Designing a minibinder against a bacterial histidine kinase domain protein

The target is a bacterial protein containing the dimerisation and phosphoacceptor domain of a signal transduction histidine kinase.

Its sequence, which may cover just one domain: MAEKPVVRRAETERQKLDVQKDVEQLRALAHDLSNSLEAIMQASYLLGQVKLEGDSKRWAQLLEASSDEAARINREMRKLLRSMSEE

The site is a helical surface with both hydrophobic and charged side chains. Our minibinder has 92 residues.

Its starting sequence: MTLAQRFYKFALRAVDELYGDDSDEEVEKMLDEFRQRFIKKLAFVKGISEDEAEKIIDKAAKEVLGEVEGVNTPKGQMALDIAALLYALLNN

Co-folded model of the target and the binder:
């Protein structure tokens, strides 16, 4: 009977530690993704400095739009993860 | 607008898009990693040593710094590094 409250406290503390470990791992992955996206955005920008025609120009525009959207999504994910770490 | 100024303007937008919600303190901790990664990237793309790539990047950063304003914050410094890499990649 007295054991149930102690067991539940121990489980809650372990659950908090497990969540924070996962958050730390996700923050590291999001940082790696930021580095990859930065490289993609640089390459996309450089392609935009070259005279492209026809389908190549359309593909470059698609790449730029897609990489910008991915960067926005990554920024939102990093913001969420940062808020979870501050608890 | 000069080439360096256009690269810096793009770089500021990229930093804001990627790190706009990070504090200057958080960005400052990334600067050494970014610089080393850019040196390695230039060396790989141009087929040169990291020592030579570092010299080219430093020269490019000096060129960009002479034509822009606002490189007094960690985010500004990150944008300068991005612009320097773009400058080095396009002009070499």
């Amino acid at each position: 009977m007295a054991e149930k409250p102690v067991v539940r406290r121990a489980e809650t503390e372990r659950q908090k530690l497990d969540v924070q470990k996962d958050v730390e791992q996700l923050r590291a992955l999001a940082h790696d993704l930021s580095n990859s996206l930065e490289a993609i955005m640089q390459a996309s920008y450089l392609l935009g400095q070259v005279k492209l025609e026809g389908d190549s120009k359309r593909w470059a525009q698609l790449l730029e739009a897609s990489s910008d959207e991915a960067a926005r999504i990554n920024r939102e994910m990093r913001k969420l993860l940062r808020s979870m770490s501050e608890e | 607008m000069t080439l360096a100024q256009r690269f810096y303007k793009f770089a500021l937008r990229a930093v804001d898009e990627l790190y706009g919600d990070d504090s200057d303190e958080e960005v400052e901790k990334m600067l050494d990693e970014f610089r080393q990664r850019f040196i390695k990237k230039l060396a790989f793309v141009k087929g040169i040593s990291e020592d030579e790539a570092e010299k080219i990047i430093d020269k490019a950063a000096k060129e960009v710094l002479g034509e822009v304003e606002g490189v007094n914050t960690p985010k500004g410094q990150m944008a300068l590094d991005i612009a320097a890499l773009l400058y080095a990649l396009l002009n070499n």

Binder helix 1 lies against target L37, M41, Y45 and A71, and the following loop meets target R75, R78 and R82. Helix 2 faces target H31, N35 and E38, while helix 4 covers target Q42, Y45 and L46.

All structures and binding outcomes here are computed, not measured. Each step mutates the best design so far, which we call the template.

We begin with L18→V in binder helix 1. Its predicted effect is much weaker target engagement. The leucine nestles among target L37, E38, M41 and A71, and its backbone hydrogen-bonds to target R78. The variant cannot be placed reliably on the target. Valine is shorter and branches nearer the backbone, so it probably cannot fill the same space.

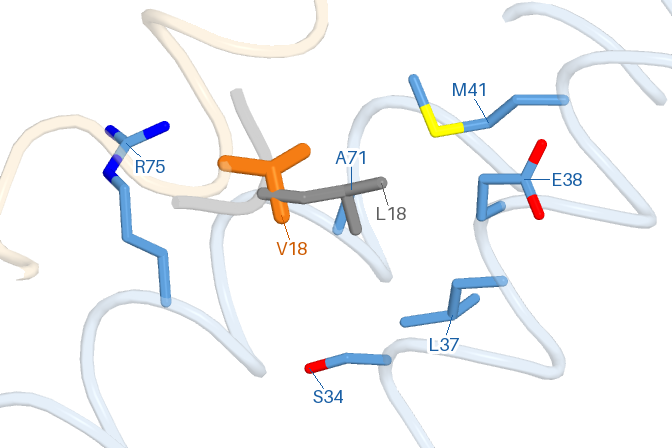
L18→V overlaid on the template pose, with the old side chain gray, the new one orange, and target S34, L37, E38, M41, A71 and R75 blue. Dashes in these pictures mark polar contacts in a single prediction; some don't hold up in repeat predictions, and the text doesn't count them.

The variant E33→K, in helix 2, is modelled as a severely compromised binder. The glutamate hydrogen-bonds to target H31 and N35, whereas lysine yields no dependable bound arrangement. Lysine reverses the charge and its side chain cannot accept hydrogen bonds, either of which could explain the loss.

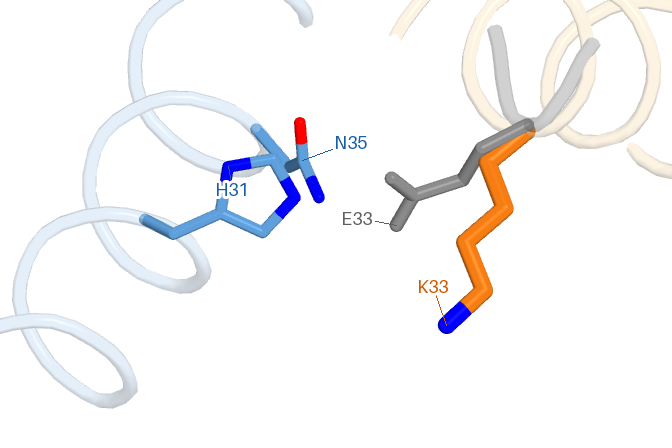
E33→K overlaid on the template pose, beside target H31 and N35.

With D22→E in the loop and I82→Q in helix 4, predicted binding stays about level. The longer acid keeps the salt bridges to target R78 and R82, and glutamine still rests against target Q42. Elsewhere, binder D16 replaces binder E17 in pairing with target R75. The template is unchanged.

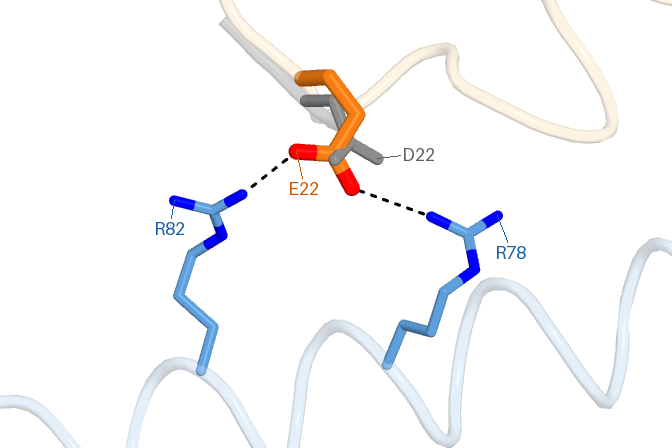
D22→E with target R78 and R82.

The next step combines M30→Q and R37→Q in helix 2, and computed engagement is greatly reduced. In the template, methionine touches target H31, while arginine lies against target N35 and forms a salt bridge with target E38. The variant has no convincing placement. Losing that charge pair is a plausible cause, but we cannot separate the two mutations.

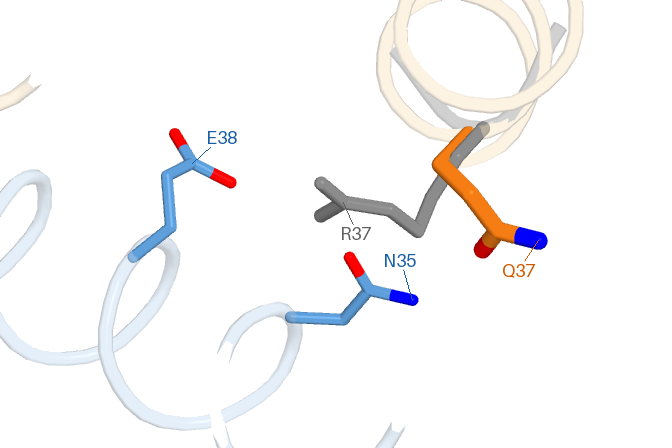
R37→Q overlaid on the template pose, beside target N35 and E38.

The variant K41→L, also in helix 2, is predicted to be a far poorer binder. Leucine cannot make the lysine's salt bridge to target E38, and the bound position again becomes uncertain. This single mutation suggests that the target glutamate needs a positive partner here.

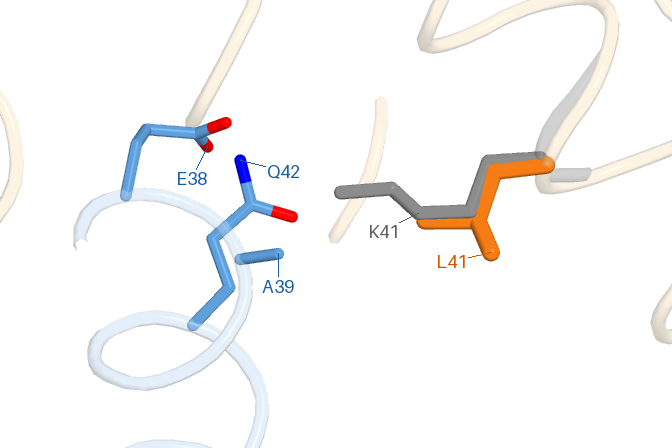
K41→L overlaid on the template pose, beside target E38, A39 and Q42.

Given F7→N in helix 1, predicted binding rises sharply. Phenylalanine simply rests against target Y45, while asparagine keeps contact and adds hydrogen bonds, one involving backbone. Elsewhere, binder K41 gains a hydrogen bond to target Q42, and binder E17 leaves target R75 and sits near target D68. A smaller side chain may fit better beside the tyrosine. This variant becomes the template.

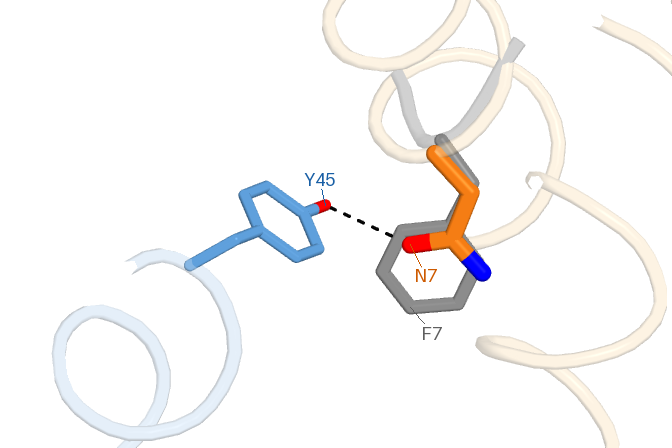
F7→N with target Y45.

The computed effect of E17→L, in helix 1, is improved engagement. The glutamate touches target M41 but holds its negative charge close to target D68. Leucine contacts both residues, probably relieving repulsion while suiting the nonpolar methionine. Binder L18 and Y19 also gain contacts with target S34. We carry this mutation forward.

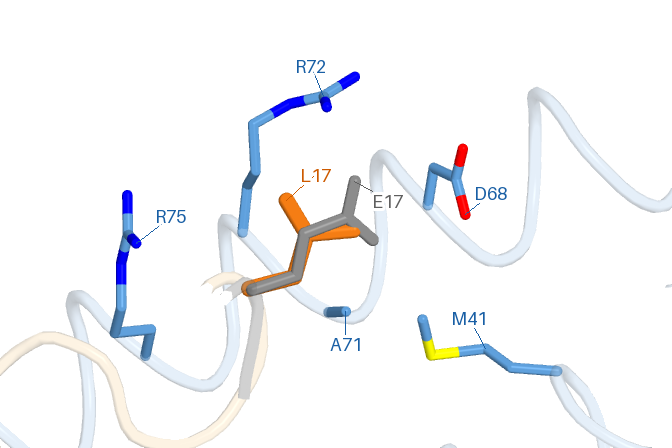
E17→L with target M41, D68, A71, R72 and R75.

The variant with N7→F and R13→K, both in helix 1, is modelled as a weaker binder. Phenylalanine gives up the hydrogen bonds to target Y45. Lysine keeps the arginine's salt bridge to target D68, adds one to target E64 and avoids the like charge of target R72. Those changes look favorable, so the earlier result at binder position 7 makes phenylalanine the likelier cause.

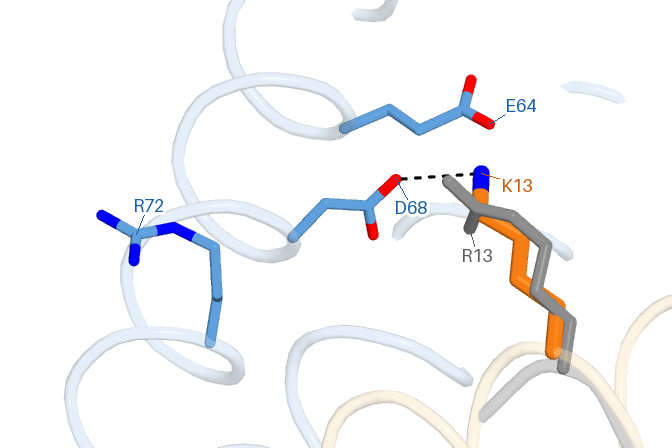
R13→K with target E64, D68 and R72.

Given F34→L in helix 2, expected binding holds roughly steady. The ring lies against target E38, which leucine only grazes. Binder L18 and Y19 lose contacts with target S34, while binder L89 reaches target L46. The ring appears dispensable, but the template stays as it is.

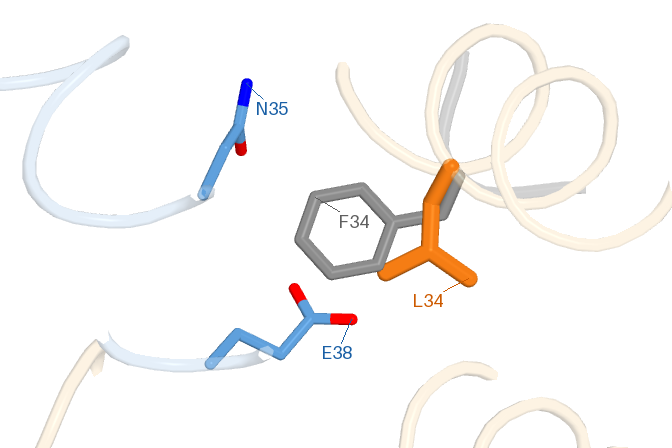
F34→L with target N35 and E38.

For L18→W in helix 1, the predicted effect is a large loss of engagement. Tryptophan keeps the leucine's partners and also reaches target N74. However, binder F10 loses target Q42, binder L17 loses target D68, and binder Y19 loses its hydrogen bond to target S34. The bulky ring may make room for itself at its neighbors' expense.

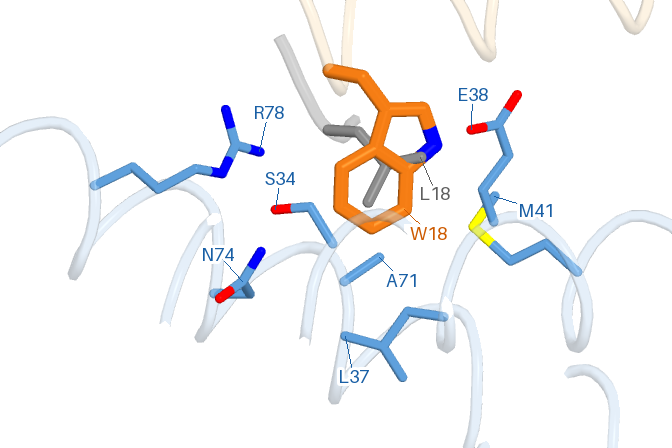
L18→W with target S34, L37, E38, M41, A71, N74 and R78.

The variant with F34→S and F38→Q, in helix 2, is predicted to be an improved binder. Both rings lie against target E38 in the template. Serine makes no lasting target contact, but glutamine hydrogen-bonds to target E38 and Q42, and binder K41 regains a salt bridge to that glutamate. Polar neighbors plausibly suit a carboxylate better than aromatic rings do, although neither mutation is tested alone. Both enter the template.

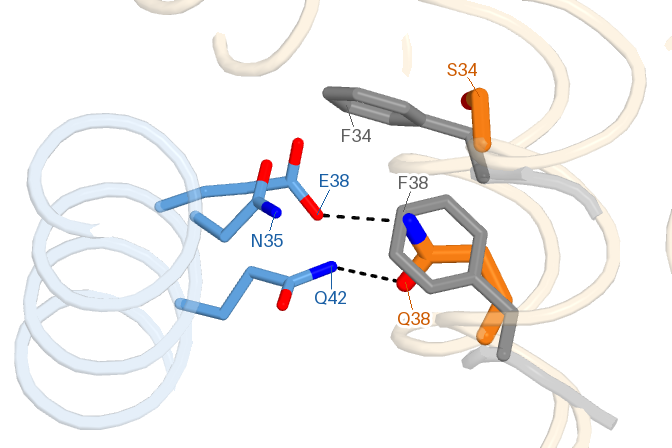
F34→S and F38→Q with target N35, E38 and Q42.

With N7→A and D16→E in helix 1, computed binding stays about level, and neither is kept. Alanine loses the hydrogen bond to target Y45 and hardly reaches it. Glutamate retains the aspartate's backbone hydrogen bond to target R75 but not its salt bridge. The earlier gain at binder position 7 may therefore owe more to removing phenylalanine than to adding a hydrogen bond.

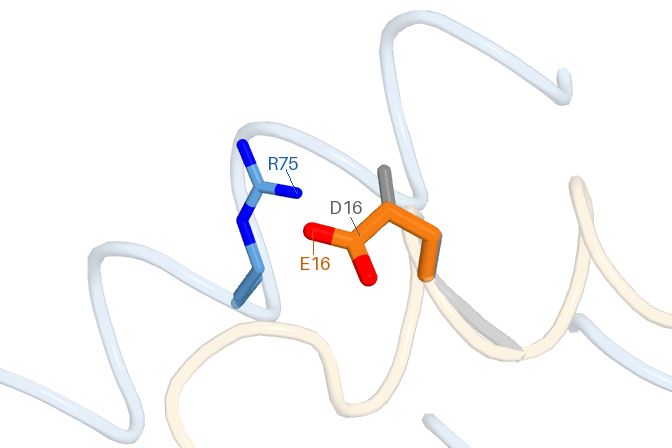
D16→E with target R75.

The loop mutation D21→E leaves predicted engagement comparable to the template's. Both acids touch target R75 and make a backbone hydrogen bond with target R82. Glutamate loses the salt bridge to target R75, but escapes the like charge of target E76 and reaches target K79. These changes may cancel, and the aspartate stays.

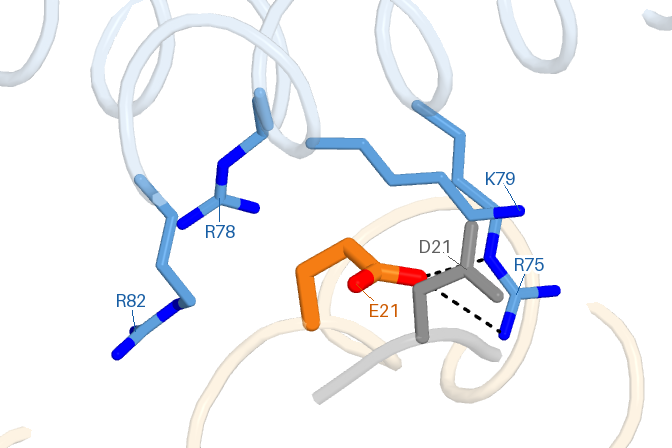
D21→E with target R75, R78, K79 and R82.

The variant L89→V, in helix 4, is modelled as a roughly equivalent binder. Either side chain touches target L46, so this contact seems to tolerate a shorter hydrophobic residue. The template keeps leucine.

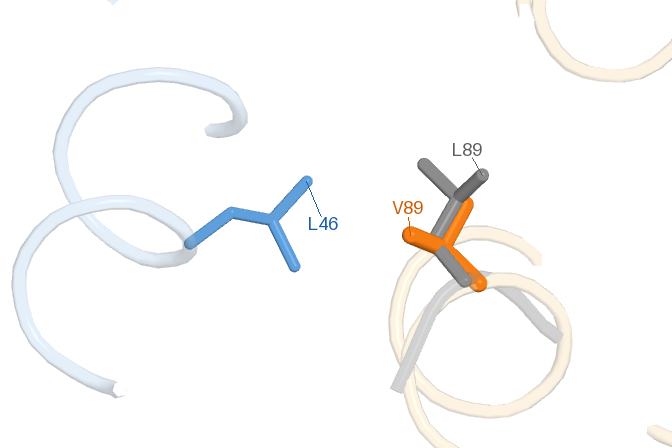
L89→V with target L46.

Given F10→L and L18→W in helix 1, predicted binding drops steeply. Binder L10 keeps the ring's contacts with target M41 and Y45 but loses target Q42. Tryptophan gives up target S34, L37 and A71, and binder L17 comes away from target M41 and D68. Tryptophan's earlier result suggests it could explain the drop, leaving the effect of F10→L unknown.

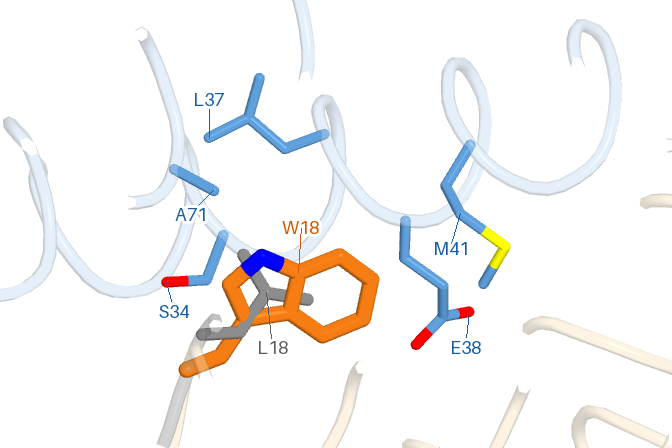
L18→W with target S34, L37, E38, M41 and A71.

The computed effect of L18→Y in helix 1 with L85→R in helix 4 is greatly reduced engagement. Tyrosine hydrogen-bonds to the backbone of target L37 and E38 but loses target S34, and binder L17, Y19 and D21 each lose a contact. Arginine hydrogen-bonds to target Q42, which binder L85 only brushes. A large ring at binder position 18 may again disturb its neighbors, though the arginine could contribute.

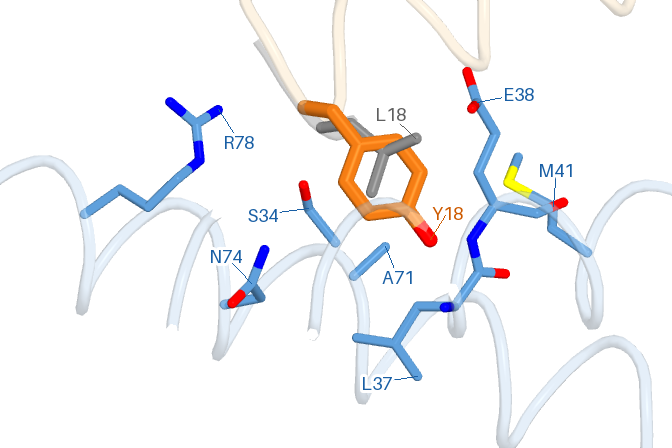
L18→Y with target S34, L37, E38, M41, A71, N74 and R78.

The best design overall carries F7→N, E17→L, F34→S and F38→Q. It is predicted to bind far better than the start, with a confidently modelled interface.

Its sequence: MTLAQRNYKFALRAVDLLYGDDSDEEVEKMLDESRQRQIKKLAFVKGISEDEAEKIIDKAAKEVLGEVEGVNTPKGQMALDIAALLYALLNN

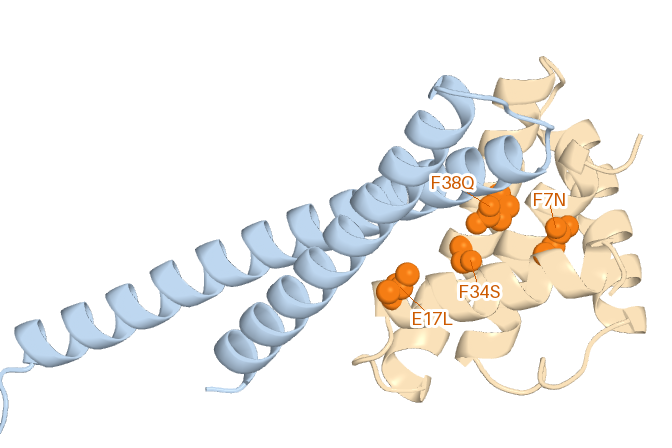
The final complex, with the target pale blue, the binder pale orange, and side chains that differ from the start as orange spheres.

For this target, the predictions favor a closely fitted hydrophobic patch, with binder F10, L17 and L18 around target M41. At binder position 18 they favor leucine over both the shorter valine and large aromatic rings. Beside target Y45, they prefer a small residue at binder position 7, such as asparagine, to phenylalanine.

Around that patch, they favor polar complements: binder E33 at target H31, and positive binder R37 and K41 at target E38, joined by serine and glutamine in place of the rings at binder positions 34 and 38. Either acid appears acceptable at binder positions 21 and 22, facing the target's arginines, while the leucines of helix 4 cover target L46. The predictions argue against reversing the charge at binder position 33, stripping target E38 of its positive partners, or leaving an acid at binder position 17 beside target D68.